Nanobody mutations at a mixed polar and nonpolar site on a recombinase

The site on this Micrococcales recombinase posed a problem of mixed chemistry: tryptophans, prolines and aliphatic side chains that favor burial lay among glutamates and arginines that need water or a polar partner. All structures and binding effects described here were computed, not measured.

Target sequence: MKGLTQKAAQGGTTNRAPIGYVNVGVRDERGRENRTVQVDEERAPHITWAFQVYASGRWTLSQIHRELIARGLTTLPTPKRPSKPIAISTLHRLLSNPYYKGDVRFKGATYKGSHEAIVPKEVWYKVQQCSTHTSPRLMRPKCMTTT

Starting nanobody: QVQLVESGGGSVQAGGSLRLSCAASGNLDDIYAMGWFRQAPGKEREGVAALLTLTGRTYYADSVKGRFTVSLDNAKNTVYLQMNSLKPEDTALYYCAAGFLVPRRGILGPDEYDYWGQGTQVTVSA

Predicted structure:
Amino acid sequence: MKGLTQKAAQGGTTNRAPIGYVNVGVRDERGRENRTVQVDEERAPHITWAFQVYASGRWTLSQIHRELIARGLTTLPTPKRPSKPIAISTLHRLLSNPYYKGDVRFKGATYKGSHEAIVPKEVWYKVQQCSTHTSPRLMRPKCMTTT
Amino acid sequence: QVQLVESGGGSVQAGGSLRLSCAASGNLDDIYAMGWFRQAPGKEREGVAALLTLTGRTYYADSVKGRFTVSLDNAKNTVYLQMNSLKPEDTALYYCAAGFLVPRRGILGPDEYDYWGQGTQVTVSA
Repeated sequence: MKGLTQKAAQGGTTNRAPIGYVNVGVRDERGRENRTVQVDEERAPHITWAFQVYASGRWTLSQIHRELIARGLTTLPTPKRPSKPIAISTLHRLLSNPYYKGDVRFKGATYKGSHEAIVPKEVWYKVQQCSTHTSPRLMRPKCMTTT
Repeated sequence: QVQLVESGGGSVQAGGSLRLSCAASGNLDDIYAMGWFRQAPGKEREGVAALLTLTGRTYYADSVKGRFTVSLDNAKNTVYLQMNSLKPEDTALYYCAAGFLVPRRGILGPDEYDYWGQGTQVTVSA
């Protein structure tokens, strides 16, 4: 009876945690493993930084991507795929993911998540203004200042 | 162009408390993290406590967890280090630092903090 919709409504993560978080197993007092999500202290600082500088209007998506690669941000490995530098398209997609402001998206609906936000909601919304349609030829955020 | 000025250092007996302040001025818009570092004579500079300016998330060296608290007053652009239950091993020159990039060796790694204060001495007597 309780499925992924009920889990999302209660603030639980319904898919694999996005980059910046890790799924972990935690034993309760009866020894049962409970799956939960924790901040990935290795990767989360890079994600927080990316939102911050994109919201500032002083950094283009390409500049942010290049700096993240230089700083060593990689994907989490899977049994079939090793860690690798993130793609710029992945960066673009993560900037629109409400998970980072503490929400869970499932089947078109957004719910308050139980996980820790690593981006303040005001900054997240500012980034959406910056990440709206941009000319592919310029790769500039909409909120970018001219000064 | 960020300037950092520390204050609040001094001498105290073991078990005592001190509060360090770091007043920041200049162009603070792009500061990602602020933190406290210390260097005892003959030792390398080490991270003590830091916070991310965007979220307030804090980081502490294991040696100071539960005893030290870092905080930021945005209205005054001042970072504090509340040091309780001080030990002689805490004796060091304490520096405030600020940076606008993620340090490659973690938030408590000093290598890529861009701005530094001149330091304030903390001396803890046995």

Numbering runs sequentially along each chain, not by an antibody scheme. Every mutation was in the nanobody, and each variant was built on and compared with the best design so far.

Variant 1. Threonine in place of Leu28, leucine in place of Thr55 and leucine in place of Phe100 were together predicted to improve binding. In CDR2, Thr55 had rested against the target's Pro120, whereas Leu55 lay against its Ala44, Pro45 and Ile118, a plausible fit for a nonpolar side chain. Position 28 made no lasting contact, and position 100 kept its backbone hydrogen bond to the target's Trp49. The nanobody's Arg104 also gained a hydrogen bond to the target's Ala70 backbone. All three mutations were carried forward.

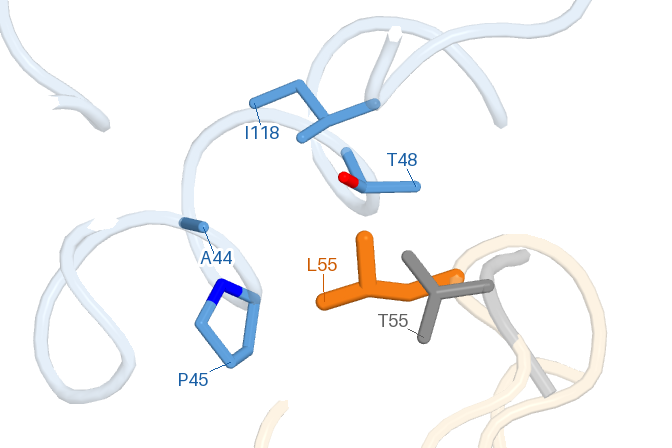
Leucine in place of Thr55 (old binder laid onto the new pose), with the old side chain gray, the new one orange, and target Ala44, Pro45, Thr48 and Ile118 blue. Each close-up shows one of several predicted models, with close polar atoms joined by dashes; a bond that most other predictions lack is treated as absent in the text.

Variant 2. Tryptophan in place of Asp29, methionine in place of Tyr32 and arginine in place of Leu101 were predicted to impair binding severely. No reliable pose emerged. Tyr32 in CDR1 had hydrogen-bonded to the target's Pro45 backbone, which methionine's side chain could not do. Leu101 in CDR3 had nestled among the target's Trp49, Trp59, Glu67 and Arg71, where a charge might be costly to bury.

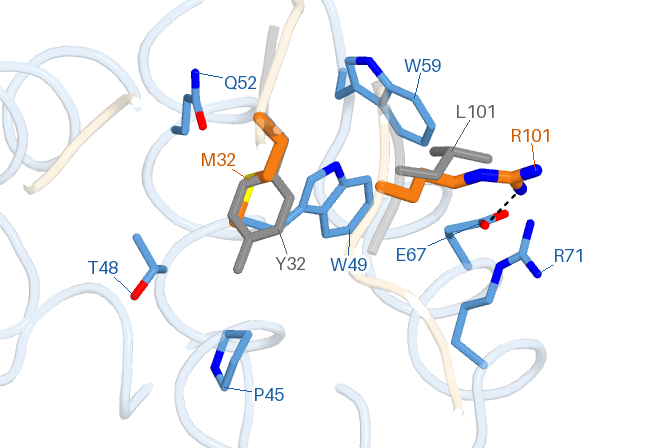
Arginine in place of Leu101 and methionine in place of Tyr32, near target Pro45, Trp49 and Trp59.

Variant 3. With arginine in place of Leu52, asparagine in place of Leu55 and tyrosine in place of Arg57, binding was predicted to be greatly impaired. The complex could not be modelled with confidence. Likely costs were two leucines that had covered the target's Pro45, and Arg57's salt bridges to the target's Glu41 and Glu116.

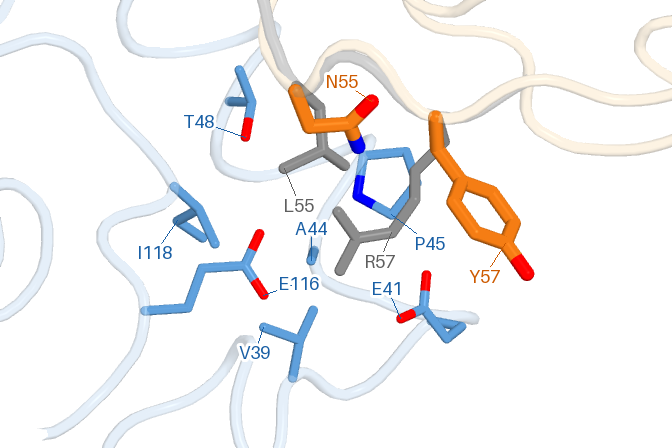
Asparagine in place of Leu55 and tyrosine in place of Arg57, laid onto the earlier pose near target Glu41, Pro45 and Glu116.

Variant 4. Isoleucine in place of Ala33 and tyrosine in place of Leu52 were predicted to improve binding. Position 33 had no stable target contact before or after, and Tyr52 touched the target's Pro45 as leucine had. Aromatic rings stack well on proline, but the effect may have been indirect: the nanobody's Tyr32 gained a hydrogen bond to the target's Trp49 backbone, although its Glu112 lost a salt bridge to the target's Arg71. This became the best design so far.

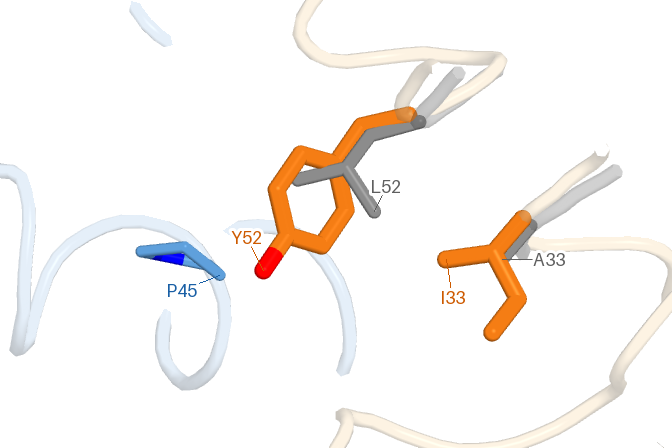
Tyrosine in place of Leu52 and isoleucine in place of Ala33, with target Pro45.

Variant 5. Asparagine in place of Leu54 and valine in place of Tyr59 brought a large predicted impairment of binding. The pose was uncertain. Tyr59 had only grazed the target's Glu41, while Leu54 had fitted among its Thr48, Gln52, Pro120 and Val123, so losing that nonpolar packing seemed the likelier cause.

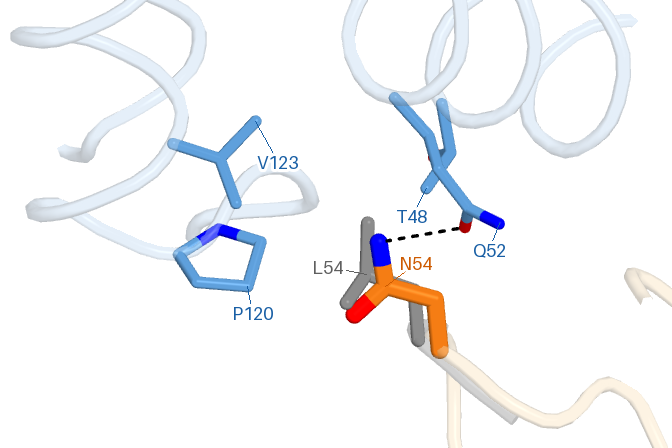
Asparagine in place of Leu54, near target Thr48, Gln52, Pro120 and Val123.

Variant 6. Serine in place of Asp29 and leucine in place of Ile31 left predicted binding essentially unchanged. Ser29 gained a backbone hydrogen bond to the target's Gln52, and position 31 kept its own, a kind of bond that needs no particular side chain. Neither mutation was retained.

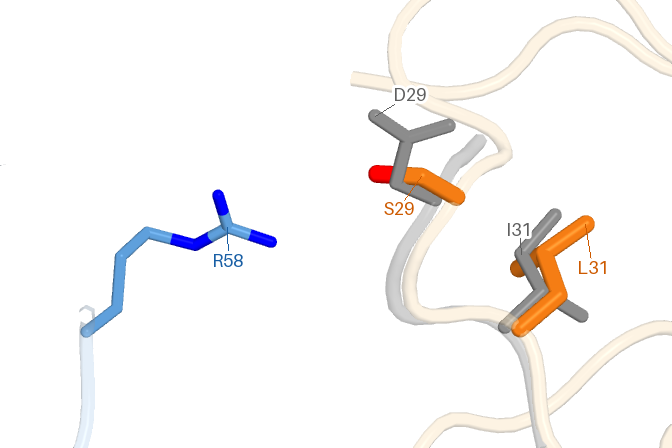
Serine in place of Asp29 and leucine in place of Ile31, with target Arg58.

Variant 7. Glutamate in place of Asp29, tryptophan in place of Tyr52 and lysine in place of Leu55 were predicted to impair binding sharply. No dependable pose was found. Lysine may have been ill suited to the target's nonpolar Pro45 and Ile118, and tryptophan may have crowded that proline.

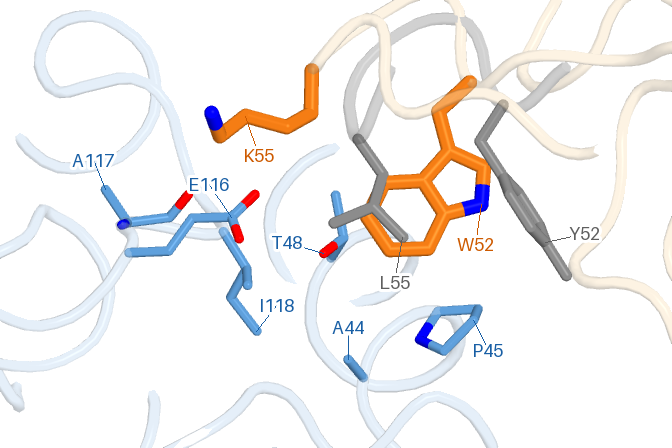
Lysine in place of Leu55 and tryptophan in place of Tyr52, near target Pro45 and Ile118.

Variant 8. Combining tryptophan in place of Asp29, methionine in place of Leu55 and valine in place of Arg104 was predicted to impair binding greatly. Position 29 remained peripheral. Met55 only brushed the target's Thr48 and Ile118, losing leucine's packing on Pro45, which suggested that shape mattered alongside hydrophobicity. Val104 still touched the target's Arg71 but lacked the hydrogen bond to its Ala70 backbone.

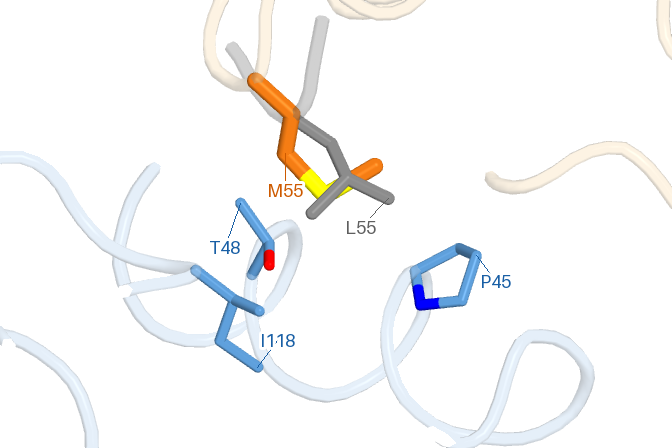
Methionine in place of Leu55, near target Pro45, Thr48 and Ile118.

Variant 9. Arginine in place of Asp30 and phenylalanine in place of Leu54 were predicted to impair binding. The pose shifted, and Arg30 traded aspartate's salt bridge to the target's Arg58 for one to its Glu67, close to the like charge of Arg71. Phe54 met the target's Trp49 but left Pro120 and Val123. The nanobody's Tyr32 lost both hydrogen bonds, and the new contacts apparently did not compensate.

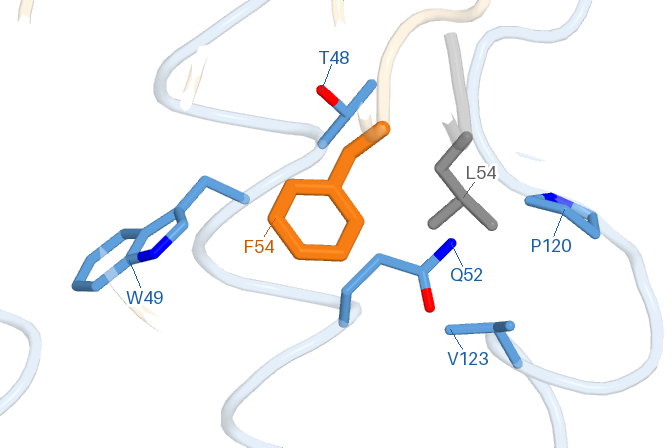
Phenylalanine in place of Leu54, near target Trp49, Pro120 and Val123.

Variant 10. For phenylalanine in place of Leu101 and glycine in place of Val102, the prediction was heavily impaired binding. Phe101 made a backbone hydrogen bond to the target's Arg71 but lost leucine's packing. Glycine had no side chain to replace valine against the target's Pro45, His46 and Trp49. The nanobody's Tyr32 also lost its hydrogen bonds, suggesting that CDR3 helped seat CDR1.

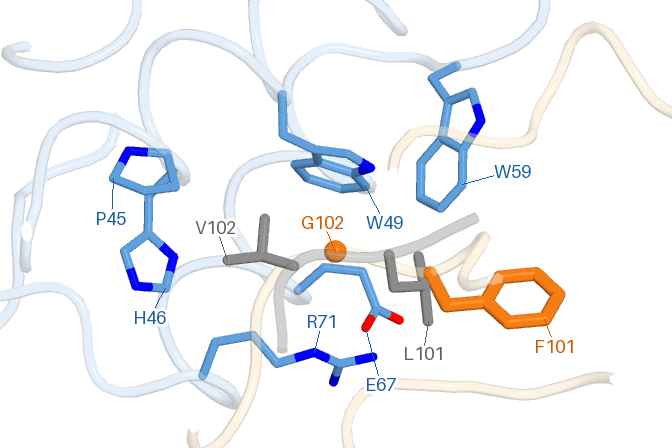
Phenylalanine in place of Leu101 and glycine in place of Val102, near target His46, Trp49 and Arg71.

Variant 11. Phenylalanine in place of Tyr32, aspartate in place of Arg57 and tryptophan in place of Leu101 were predicted to impair binding severely. The nanobody shifted, and none of the three kept a stable target contact. Phenylalanine lacked tyrosine's hydroxyl, and aspartate would probably be repelled by the target glutamates that Arg57 had paired with.

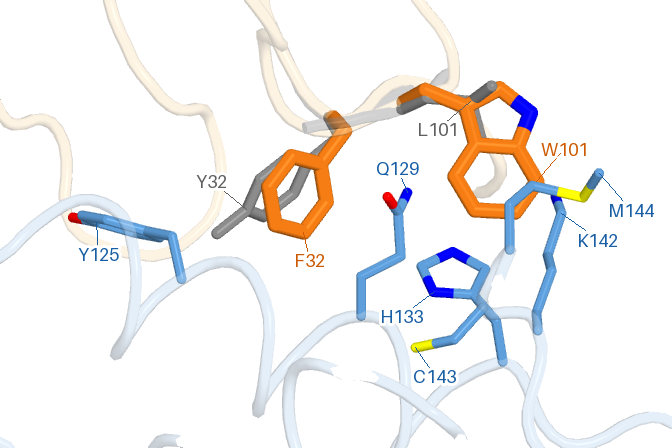
Tryptophan in place of Leu101 and phenylalanine in place of Tyr32, with the old binder laid onto the new pose and target Tyr125, Gln129 and His133 drawn.

Variant 12. Serine in place of Asp30 and serine in place of Tyr59 were predicted to impair binding greatly. The modelled pose was unreliable. Neutral serine could not preserve Asp30's salt bridge to the target's Arg58, though Tyr59, also replaced in variant 5, may have mattered more than its light contact implied.

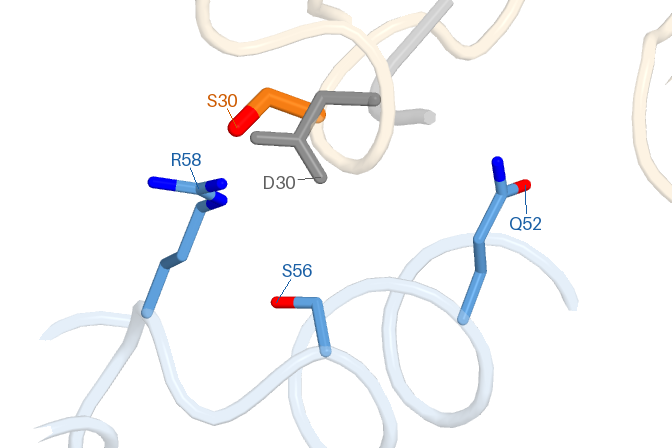
Serine in place of Asp30, near target Gln52, Ser56 and Arg58.

Variant 13. With tyrosine in place of Leu54 and lysine in place of Arg104, impaired binding was predicted. Tyr54 kept only the target's Gln52 among leucine's partners. Lys104 preserved the charge but lost the hydrogen bond to the target's Ala70, hinting that arginine's reach and guanidinium group counted.

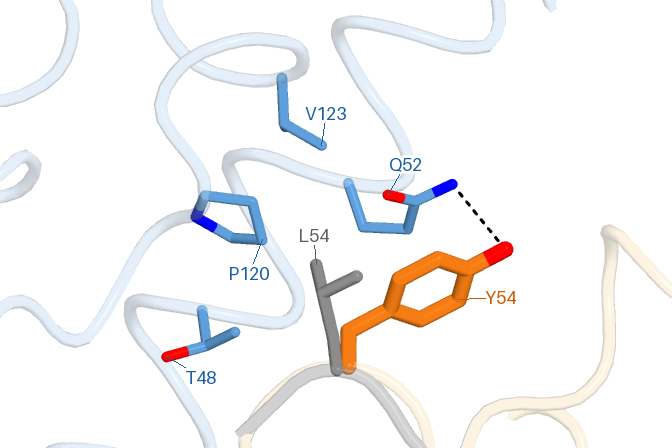
Tyrosine in place of Leu54, near target Thr48, Gln52, Pro120 and Val123.

Variant 14. Isoleucine in place of Leu54, valine in place of Arg57 and isoleucine in place of Leu100 were predicted to impair binding. Ile54 lost only the target's Val123, and Ile100 kept the backbone bond to its Trp49. Val57, short and uncharged, gave up both salt bridges and the packing on the target's Val39, probably the larger loss.

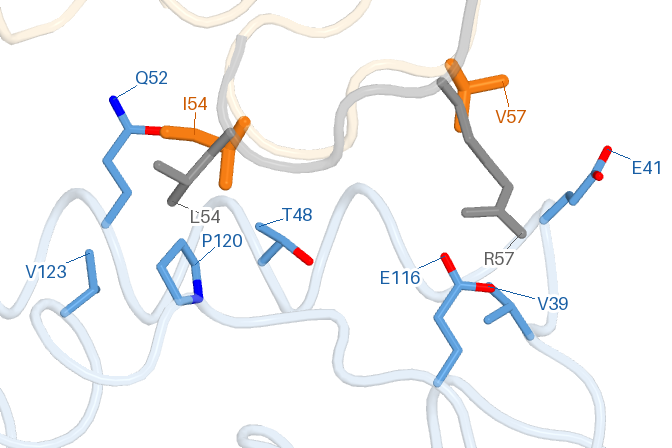
Isoleucine in place of Leu54 and valine in place of Arg57, near target Glu41, Glu116 and Val123.

Variant 15. Glutamate in place of Asp29 and threonine in place of Leu101 gave a predicted impairment of binding. The longer Glu29 formed a salt bridge with the target's Arg58. The smaller Thr101 still touched the target's Trp49 and Arg71 but no longer Trp59 or Glu67, which seemingly outweighed that gain.

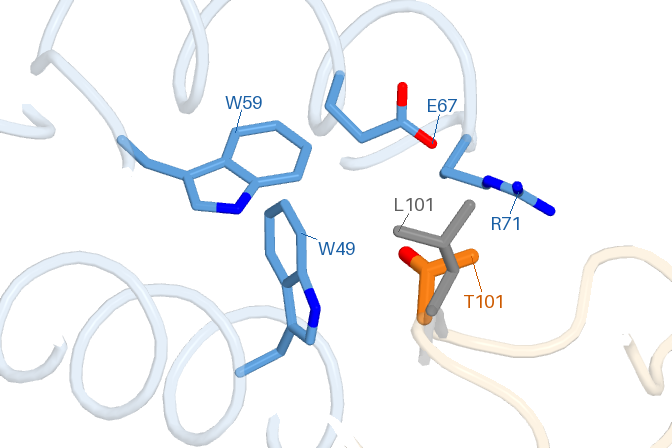
Threonine in place of Leu101, near target Trp49, Trp59, Glu67 and Arg71.

Variant 16. Phenylalanine in place of Tyr52 and tyrosine in place of Leu54 were predicted to impair binding sharply. No trustworthy pose resulted. Tyr54 had packed poorly in variant 13, but the earlier contacts did not explain the steeper decline, since Tyr52 had made no hydrogen bond to the target.

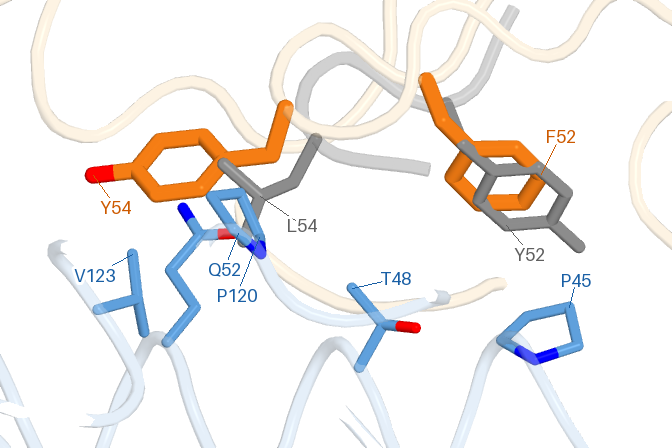
Tyrosine in place of Leu54 and phenylalanine in place of Tyr52, near target Pro45 and Pro120.

Variant 17. Threonine in place of Leu54 and leucine in place of Val102 led to a large predicted impairment of binding. The nanobody could not be placed confidently. Threonine may have underfilled the space by the target's Pro120 and Val123, while leucine may have overfilled that beside its His46 and Trp49.

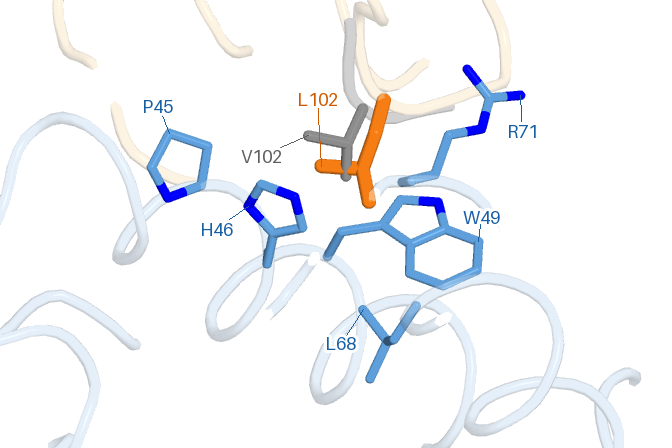
Leucine in place of Val102, near target Pro45, His46 and Trp49.

Variant 18. Tyrosine in place of Arg57, phenylalanine in place of Leu101 and methionine in place of Arg104 were predicted to impair binding heavily. Unlike in variant 10, Phe101 kept leucine's partners, so the ring could be accommodated. Likelier causes were the lost salt bridges at position 57 and the lost bond from position 104 to the target's Ala70.

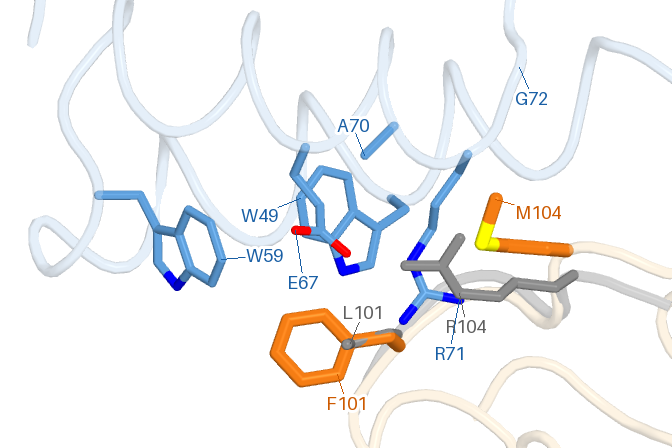
Phenylalanine in place of Leu101 and methionine in place of Arg104, near target Trp49, Ala70 and Arg71.

Variant 4 was the best overall, carrying Thr28, Ile33, Tyr52, Leu55 and Leu100. Its interface was confidently modelled, and it was predicted to bind far better than the starting nanobody.

Final nanobody: QVQLVESGGGSVQAGGSLRLSCAASGNTDDIYIMGWFRQAPGKEREGVAALYTLLGRTYYADSVKGRFTVSLDNAKNTVYLQMNSLKPEDTALYYCAAGLLVPRRGILGPDEYDYWGQGTQVTVSA

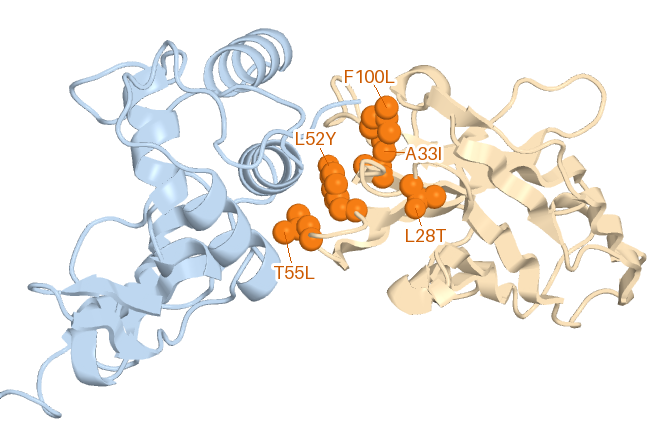
The final complex, with the target pale blue, the nanobody pale orange and side chains differing from the start as orange spheres.

No mutation was tested alone, so each preference remained an inference. The predictions favored closely fitting aliphatic side chains on the nanobody: Leu54 against the target's Pro120 and Val123, Leu55 against its Pro45 and Ile118, Leu101 against its Trp49 and Trp59, and Val102 beside its His46. They also favored nanobody Tyr52 on the target's Pro45, and Tyr32 bonded to the target's helical backbone. Around these, they favored Asp30 facing the target's Arg58, Arg57 bridging its Glu41 and Glu116, and Arg104 reaching its Ala70 backbone. Nanobody positions 31 and 100 bonded through their backbones and looked more tolerant. The changes to avoid, by these predictions, were polar or charged groups at the aliphatic positions, rings at 54, altered size at 102, and removal or reversal of the flanking charges.